How does an antibody grip a surface where charged groups, exposed backbone and nonpolar side chains lie side by side? A polar group gives up water when it is buried and needs a partner in return, while a nonpolar group needs a neighbor of matching shape. That is the problem posed by this site on the S1 motif domain of the chloroplastic protein PIGMENT DEFECTIVE 338 from Arabidopsis thaliana.

Target sequence: GTLLEGTVVKILPYGAQVKLGDSSRSGLLHISNITRRRIGSVSDVLQVDESVKVLVVKSLFPDKISLSIA

Starting antibody Fv: VH: EVQLVQSGAEVKKPGASVKVSCKASGYSLFDYRMHWVRQAPGQGLEWIGGINLLNDNIKYRQKFQGRVTMTADTSTSTVYMELSSLRSEDTAVYYCARDYRPIHDSGDQKYEEVWGQGTLVTVSS VL: DVQVTQSPSSLSASVGDRVTITCRSSQSLLDADGKNMLSWYLHKPGKAPQLLIYEASNRASGVPDRFSGSGSGTDFTLTISSLQPEDFATYYCMQPYTAPNTFGQGTKVEIK

The two are predicted to dock like this:
């Protein structure tokens, strides 16, 4: 995918909802897609209103945007 | 053995810039966020900004936006904060601080915050 | 930006007193993991700030048992159960829940 700038709008136990800067759409940055290392808690890695660079990746669910950090 | 060692005190004139270094040892800069905090004489603590190398994110407090730049040199394990267009009210002790939270689970979860010794920056005309 | 406001701004106390400092946030600091993202710091002139309490109620490493934190959502309290001579300092709450991080204005604890 394409590298995009997003803003963390909500921290979830399994990831973060990220608003994409080029649209009103948001996607899920899943905890497994933040780093290849194990993460104990999403809030240790991401903070609300933090800017992140993300890639759109293939989703297991057709109508959902899935994201990854590069 | 985690340490943050900052560069020495600086005396500057208004309008100049200052670049403060913070050398980290005993851990990787990718494992914890780094923050910069200052305290002017007679004032409280003030967060300036932070850097997260895991997601390549740098955030500044709005009042410093446009005057502050934070960078990192991972090869020397050093973080820098540069403040430009200095004013007398920028006189303060500047601290680097490692966030207490590890960015990833290494199996040795250490919730331990570490601070540099502080760098006095004096701006006088 | 999320604001945190401390009360009182200063207080006078004697060794052995129970001291309570409050911190009120402009919005909830409770995250989705159930963590209340509020820290308490001790600061003495000439020294770096010292983290006392993280996530509202967890004592940082090496911090004596007399320090405790409580509260949830928007209202938080730091309690010193029996003030010691080394505890005369300025105390700050700070929220790391949303960027930018913000400190309270501080509470100076002075000897009576």
């Amino acid at each position: 995918g394409t590298l995009l700038e997003g803003t963390v709008v909500k921290i979830l136990p399994y990831g973060a909802q990220v608003k994409l800067g080029d649209s009103s759409r948001s996607g899920l940055l899943h905890i497994s897609n933040i780093t290849r290392r194990r993460i104990g808690s999403v809030s240790d890695v991401l903070q609300v209103d933090e800017s992140v660079k993300v890639l759109v990746v293939k989703s297991l669910f057709p109508d959902k945007i899935s994201l990854s950090i590069a | 053995e985690v340490q943050l060692v900052q560069s020495g005190a600086e005396v500057k004139k208004p309008g100049a810039s200052v670049k403060v270094s913070c050398k980290a040892s005993g851990y990787s800069l990718f494992d914890y966020r780094m923050h910069w905090v200052r305290q002017a004489p007679g004032q409280g603590l003030e967060w300036i900004g932070g850097i997260n190398l895991l997601n390549d994110n740098i955030k500044y407090r709005q009042k410093f936006q446009g005057r502050v730049t934070m960078t990192a040199d991972t090869s020397t394990s050093t973080v820098y904060m540069e403040l430009s267009s200095l004013r007398s009210e920028d006189t303060a002790v500047y601290y680097c601080a490692r966030d207490y939270r590890p960015i990833h689970d290494s199996g040795d979860q250490k919730y331990e915050e570490v601070w540099g010794q502080g760098t006095l920056v004096t701006v006088s005309s | 930006d999320v604001q945190v406001t401390q009360s009182p701004s200063s207080l006078s106390a004697s060794v052995g007193d129970r001291v309570t400092i409050t911190c009120r946030s402009s919005q909830s600091l409770l995250d989705a993991d159930g963590k209340n993202m509020l820290s308490w710091y001790l600061h003495k002139p000439g020294k770096a700030p010292q983290l006392l309490i993280y996530e509202a109620s967890n004592r940082a490493s090496g911090v004596p048992d007399r320090f405790s934190g409580s509260g949830s959502g928007t209202d938080f309290t730091l309690t010193i159960s029996s003030l010691q001579p080394e505890d005369f300092a300025t105390y700050y709450c700070m929220q790391p829940y949303t960027a930018p991080n913000t400190f309270g204005q501080g509470t100076k604890v002075e000897i009576k």

All structures here are predicted, and every outcome comes from scoring their interfaces, not from measurement. Antibody residues are marked HC (heavy chain) or LC (light chain) and numbered sequentially along each chain; unmarked residues belong to the target. Each variant is compared with the parent sequence, the best design up to that point.

What does HC N55L do in CDR-H2, where the asparagine only grazes V45, L46, E50, V52, K53 and I69?

Result: The variant ranks better and becomes the parent sequence. The leucine settles against I34, V45, L46 and I69, and LC Y97 gains a backbone hydrogen bond with V48. A hydrocarbon side chain probably suits this nonpolar cluster better than an amide does.

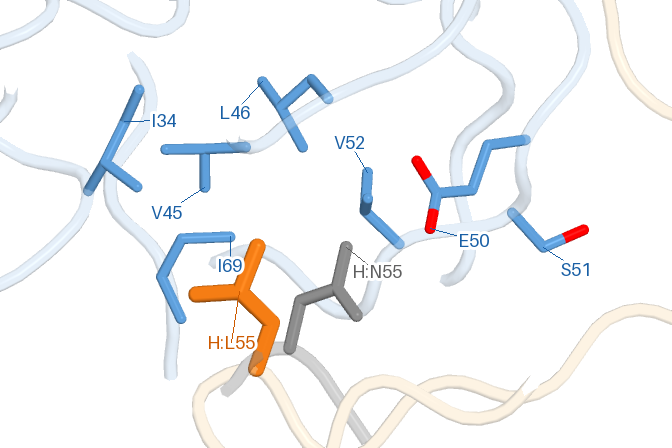
HC N55L among I34, V45, L46 and I69, with the old side chain gray, the new one orange and target residues blue. Here and below, any dashes link polar atoms that lie close in one sampled model; the discussion ignores those that don't recur across predictions.

In CDR-L3, LC A99 rests against Q47 and pairs its backbone with that of V48. What follows when LC A99S adds a hydroxyl?

Result: The ranking is about the same, so alanine stays. Serine makes the same contacts, which is reasonable for a hydrogen bond that involves only the main chains.

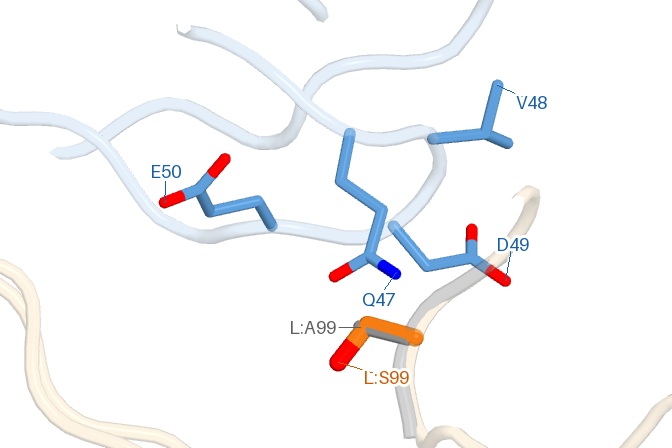
LC A99S beside Q47, V48, D49 and E50.

HC Y111 in CDR-H3 hydrogen-bonds to D44, on a short target helix. How does HC Y111R compare?

Result: The modelled interaction gets stronger, and the substitution is kept. Arginine forms a salt bridge with D44. In this background a positive charge may be useful because the acidic LC E55 also lies near that carboxylate.

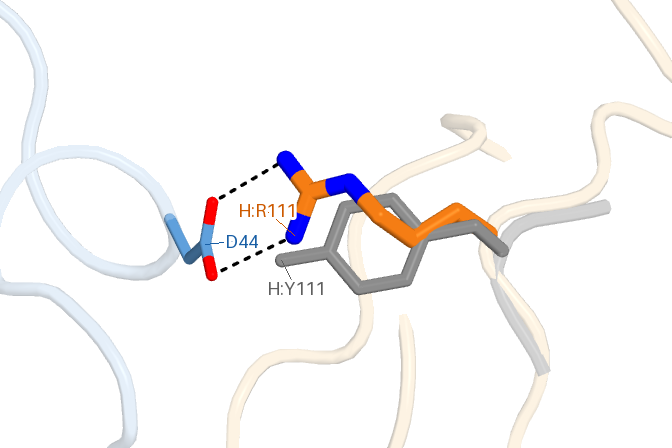
HC Y111R facing D44.

What happens when HC N57S and HC I103N arrive together? The asparagine, in CDR-H2, lies against E50 and hydrogen-bonds to it and to the S51 backbone, while the isoleucine, in CDR-H3, touches V45.

Result: This variant is a better predicted binder, and both substitutions carry forward. Each new residue keeps its predecessor's contacts. HC L55 now reaches V52, while HC R33 and HC R101 lose hydrogen bonds to the backbones of D44 and S43, respectively. These shifts do not explain the gain, and neither substitution can take the credit alone.

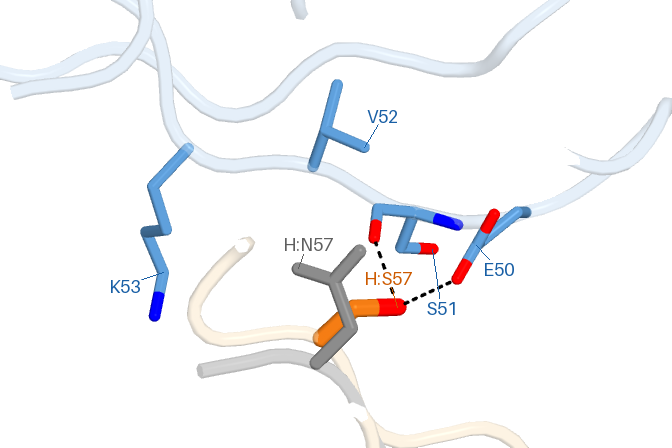
HC N57S alongside E50, S51, V52 and K53.

LC D31 in CDR-L1 hydrogen-bonds to S43, and LC P100 in CDR-L3 has no lasting contact with the target. Where do LC D31L and LC P100T leave the design?

Result: The pair is superior by the score and joins the parent sequence. The leucine lies against I11, while the threonine finds no consistent partner. LC D33 switches its hydrogen bond from S41 to S43, HC R101 meets Q47 and LC A99 meets E50, although LC P96 lets go of Q47 and HC L55 of V52. Covering I11 while a neighbor takes over S43 is a plausible benefit, but removing the proline could also matter.

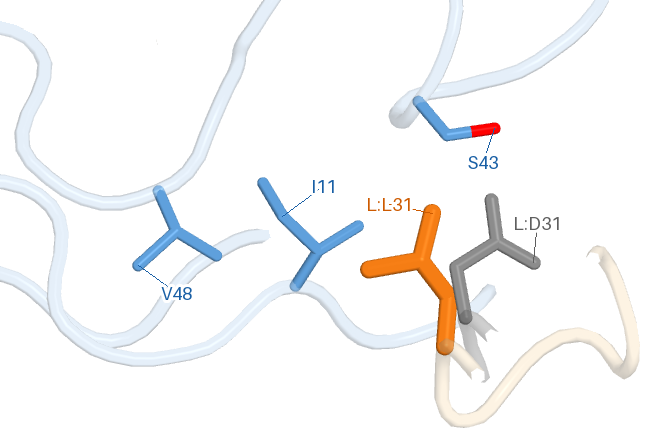
LC D31L near I11, S43 and V48.

How does CDR-H3 respond to HC N103F with HC D105P? The asparagine touches V45, and the aspartate lies along R38, hydrogen-bonded backbone to backbone.

Result: Predicted binding barely moves, and neither substitution is kept. Phenylalanine still touches V45. Proline spreads over R38, I39 and G40 without the backbone bond, while HC H104 picks up a hydrogen bond to the R38 backbone. The gains and losses may cancel.

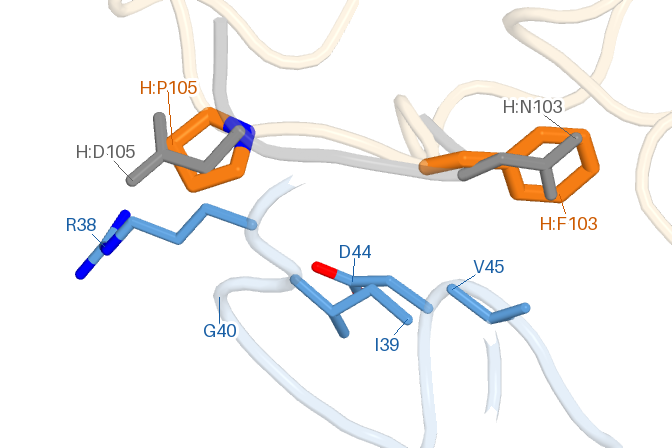
HC D105P and HC N103F with R38, I39, G40 and V45.

HC N52 in CDR-H2 hydrogen-bonds to the backbone of V45, the residue that HC N103 touches. What if both become leucine, through HC N52L and HC N103L?

Result: The variant ranks about level with the parent sequence, which stands. HC L103 keeps the V45 contact, but HC L52 only brushes V45 and E50. HC L55 shifts from V45 and L46 to I34, and HC L54 leaves T35. New contacts, from HC R101 to the S43 backbone and from HC D105 to I39, may compensate.

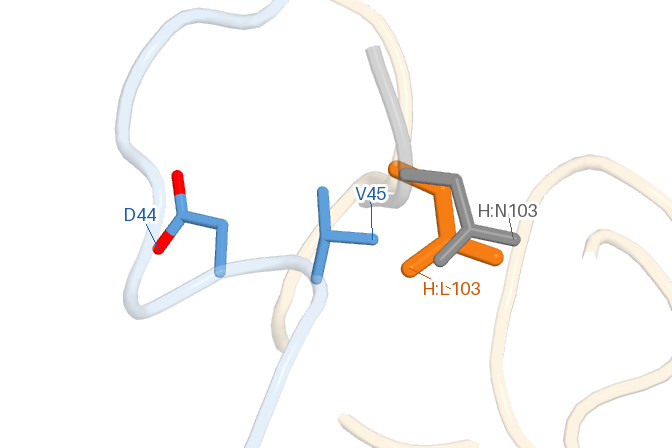
HC N103L next to D44 and V45.

LC A99 now touches E50 as well as pairing with the V48 backbone. What does LC A99S do in this setting?

Result: Again there is no appreciable change in rank, and alanine remains. Serine keeps those contacts and adds a hydrogen bond to the D49 backbone. Such a bond may only repay the cost of taking its partners out of water.

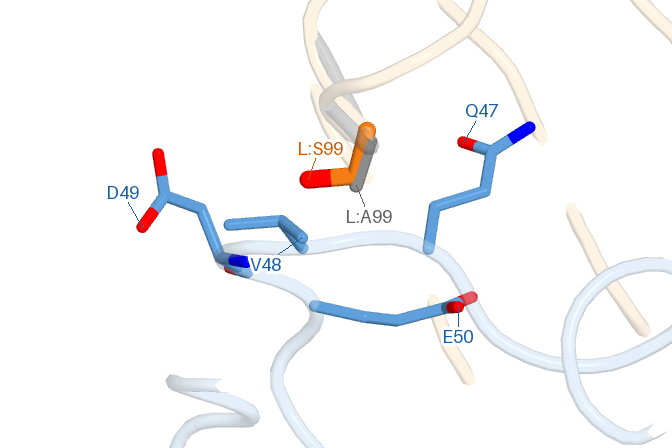
LC A99S with V48, D49 and E50.

In CDR-L1, LC A32 touches L12 and LC D33 hydrogen-bonds to S43. What comes of combining LC A32W with LC D33T?

Result: The modelled interaction is about as strong as before, so the pair is set aside. Tryptophan covers K10 and L12 and forms a backbone hydrogen bond with I11, while threonine meets I11, L12 and P13. However, the aspartate's bond to S43 is gone, as is the salt bridge from LC K35 to D44. The extra packing seems to be paid for in polar contacts.

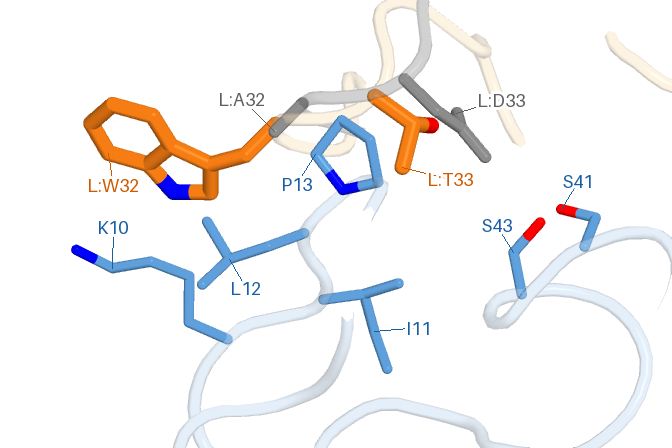
LC A32W and LC D33T near K10, I11, L12, P13 and S43.

LC K35, also in CDR-L1, hydrogen-bonds to S41 and S43 and forms a salt bridge with D44. How does LC K35R fare?

Result: The two are comparable by the score, and lysine stays. Arginine reproduces the same interactions, suggesting that either positively charged hydrogen-bond donor serves here.

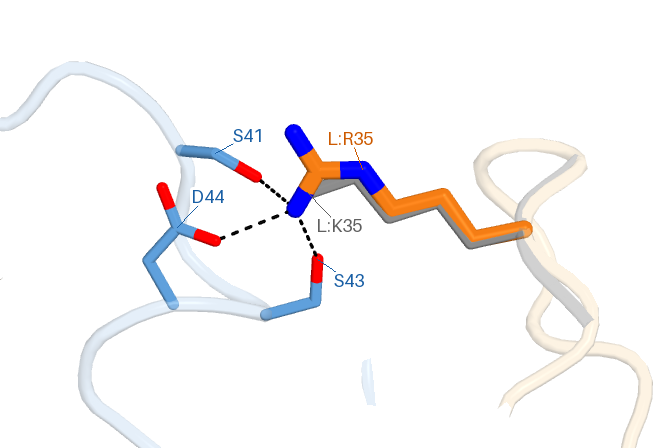
LC K35R facing S41, S43 and D44.

What is the effect of LC L31Y together with LC Y97F? The leucine contacts I11, and the CDR-L3 tyrosine lies against V48 and pairs with its backbone.

Result: The rank holds roughly steady, and the parent sequence is retained. LC F97 keeps the V48 contacts, so they apparently need no hydroxyl. LC Y31 still covers I11, extends to S43 and V48, and hydrogen-bonds to the V48 backbone. Among other shifts, LC K35 loses its salt bridge with D44 and LC T98 comes off V48, perhaps offsetting the larger footprint.

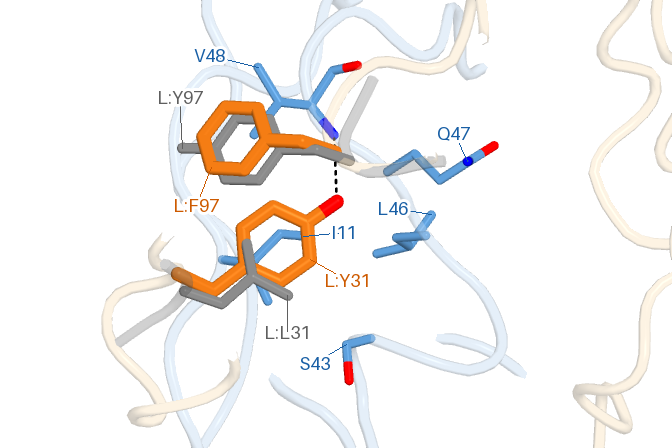
LC L31Y and LC Y97F around I11, S43, Q47 and V48.

HC N103 sits against V45. What does HC N103H do on its own?

Result: It is neither a better nor a poorer predicted binder to any clear degree, and is not adopted. Histidine touches V45 too, and its ring appears to add little, despite some rearranged contacts elsewhere.

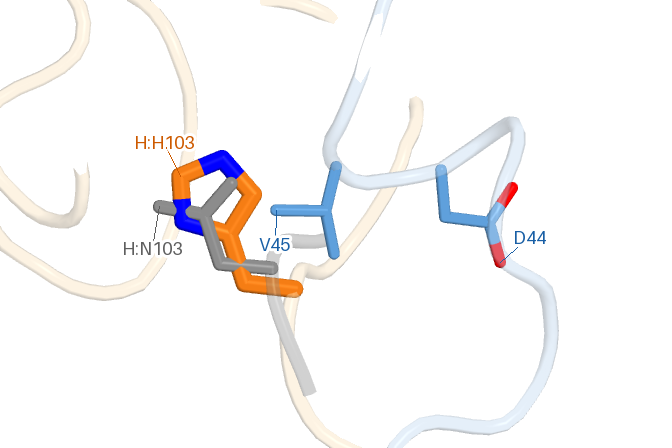
HC N103H beside D44 and V45.

In CDR-H3, HC H104 lies against R37 and hydrogen-bonds to it, while HC R111 forms its salt bridge with D44. What happens with HC H104F plus HC R111Y?

Result: The variant ranks about the same, leaving the parent sequence in place. Phenylalanine contacts T35 and R37 without the hydrogen bond, and tyrosine both touches and hydrogen-bonds to D44. HC K59 gains a salt bridge with D49, and HC D105 reaches I39 and G40. Since arginine outranks tyrosine in the earlier single substitution, the phenylalanine or these added contacts may make up for its loss.

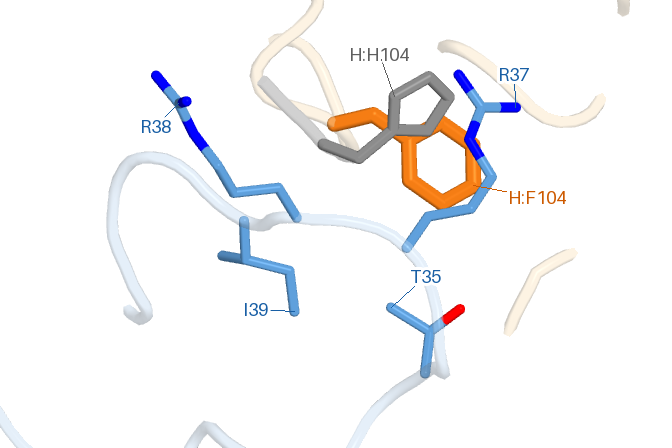
HC H104F near T35, R37, R38 and I39.

What if the asparagine next to V45 gives way to a negative charge, as in HC N103D?

Result: Predicted binding is essentially unchanged, and asparagine is retained. Aspartate touches V45 and nothing else shifts, which suggests that this position tolerates the charge.

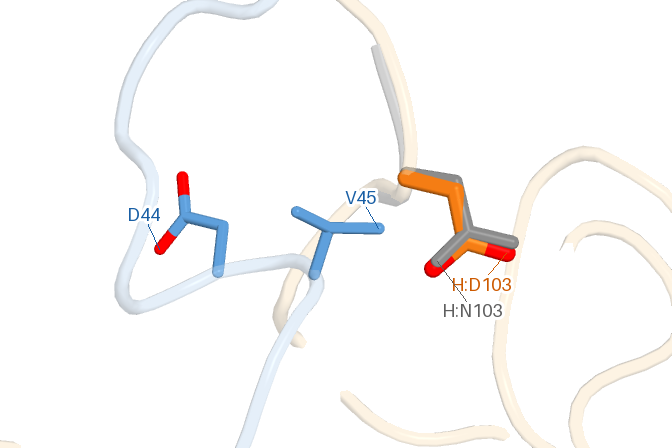
HC N103D with D44 and V45.

HC N103 contacts V45, and LC L31 contacts I11. How does the design respond to HC N103I combined with LC L31S?

Result: The modelled interaction gets weaker, and both substitutions are dropped. Isoleucine still meets V45, but serine has no persistent contact with the target. HC L55 loses V45 and HC R101 loses Q47, although HC R33 and HC D105 gain contacts. Uncovering I11 is a likely cause. Yet HC I103 is also on the poorer side of an earlier paired comparison, so it may share the responsibility.

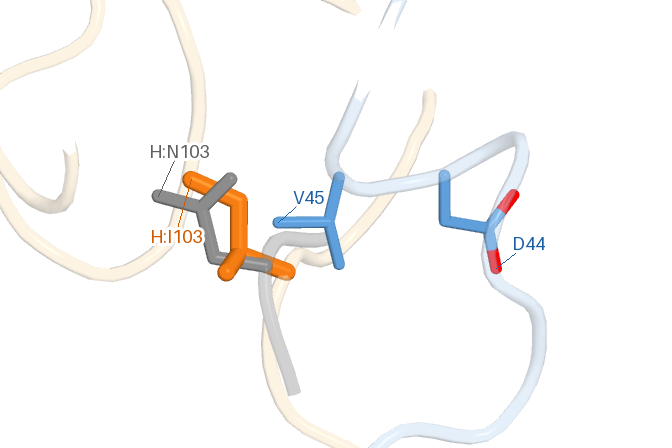
HC N103I next to D44 and V45.

The best design overall carries HC N55L, HC N57S, HC I103N, HC Y111R, LC D31L and LC P100T. It ranks far better than the start, and its interface is predicted with confidence.

Final sequence: VH: EVQLVQSGAEVKKPGASVKVSCKASGYSLFDYRMHWVRQAPGQGLEWIGGINLLLDSIKYRQKFQGRVTMTADTSTSTVYMELSSLRSEDTAVYYCARDYRPNHDSGDQKREEVWGQGTLVTVSS VL: DVQVTQSPSSLSASVGDRVTITCRSSQSLLLADGKNMLSWYLHKPGKAPQLLIYEASNRASGVPDRFSGSGSGTDFTLTISSLQPEDFATYYCMQPYTATNTFGQGTKVEIK

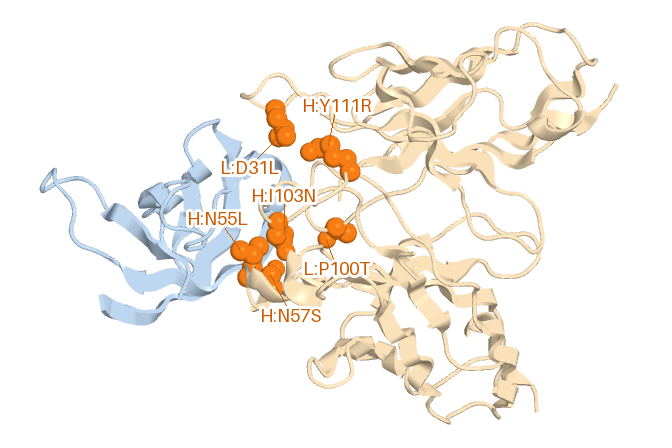
The whole final complex, with the target pale blue, the binder pale orange and side chains that differ from the start as orange spheres.

For this target, the predictions favor nonpolar side chains on the nonpolar patches, with complementary charges around them. The clearest evidence, from single substitutions, supports leucine at HC 55 against V45, L46 and I69, and arginine at HC 111 opposite D44. Paired substitutions suggest a sizable side chain, leucine or tyrosine, at LC 31 over I11. Serine at HC 57 and threonine at LC 100 are supported only as members of pairs, and HC 103 accepts asparagine, histidine or aspartate about equally.

The favored model also sets HC D31 against R37, HC R33 against E50 and HC D56 against K53, with lysine or arginine at LC 35 serving S41, S43 and D44. Backbone hydrogen bonds tie LC Y97 and LC A99 to V48, and HC D105 to R38.

The predictions argue against asparagine at HC 55, and against serine at LC 31 combined with isoleucine at HC 103. They show no reward for a hydroxyl at LC 99, or for added CDR-L1 bulk that comes at the cost of the salt bridge from LC K35 to D44.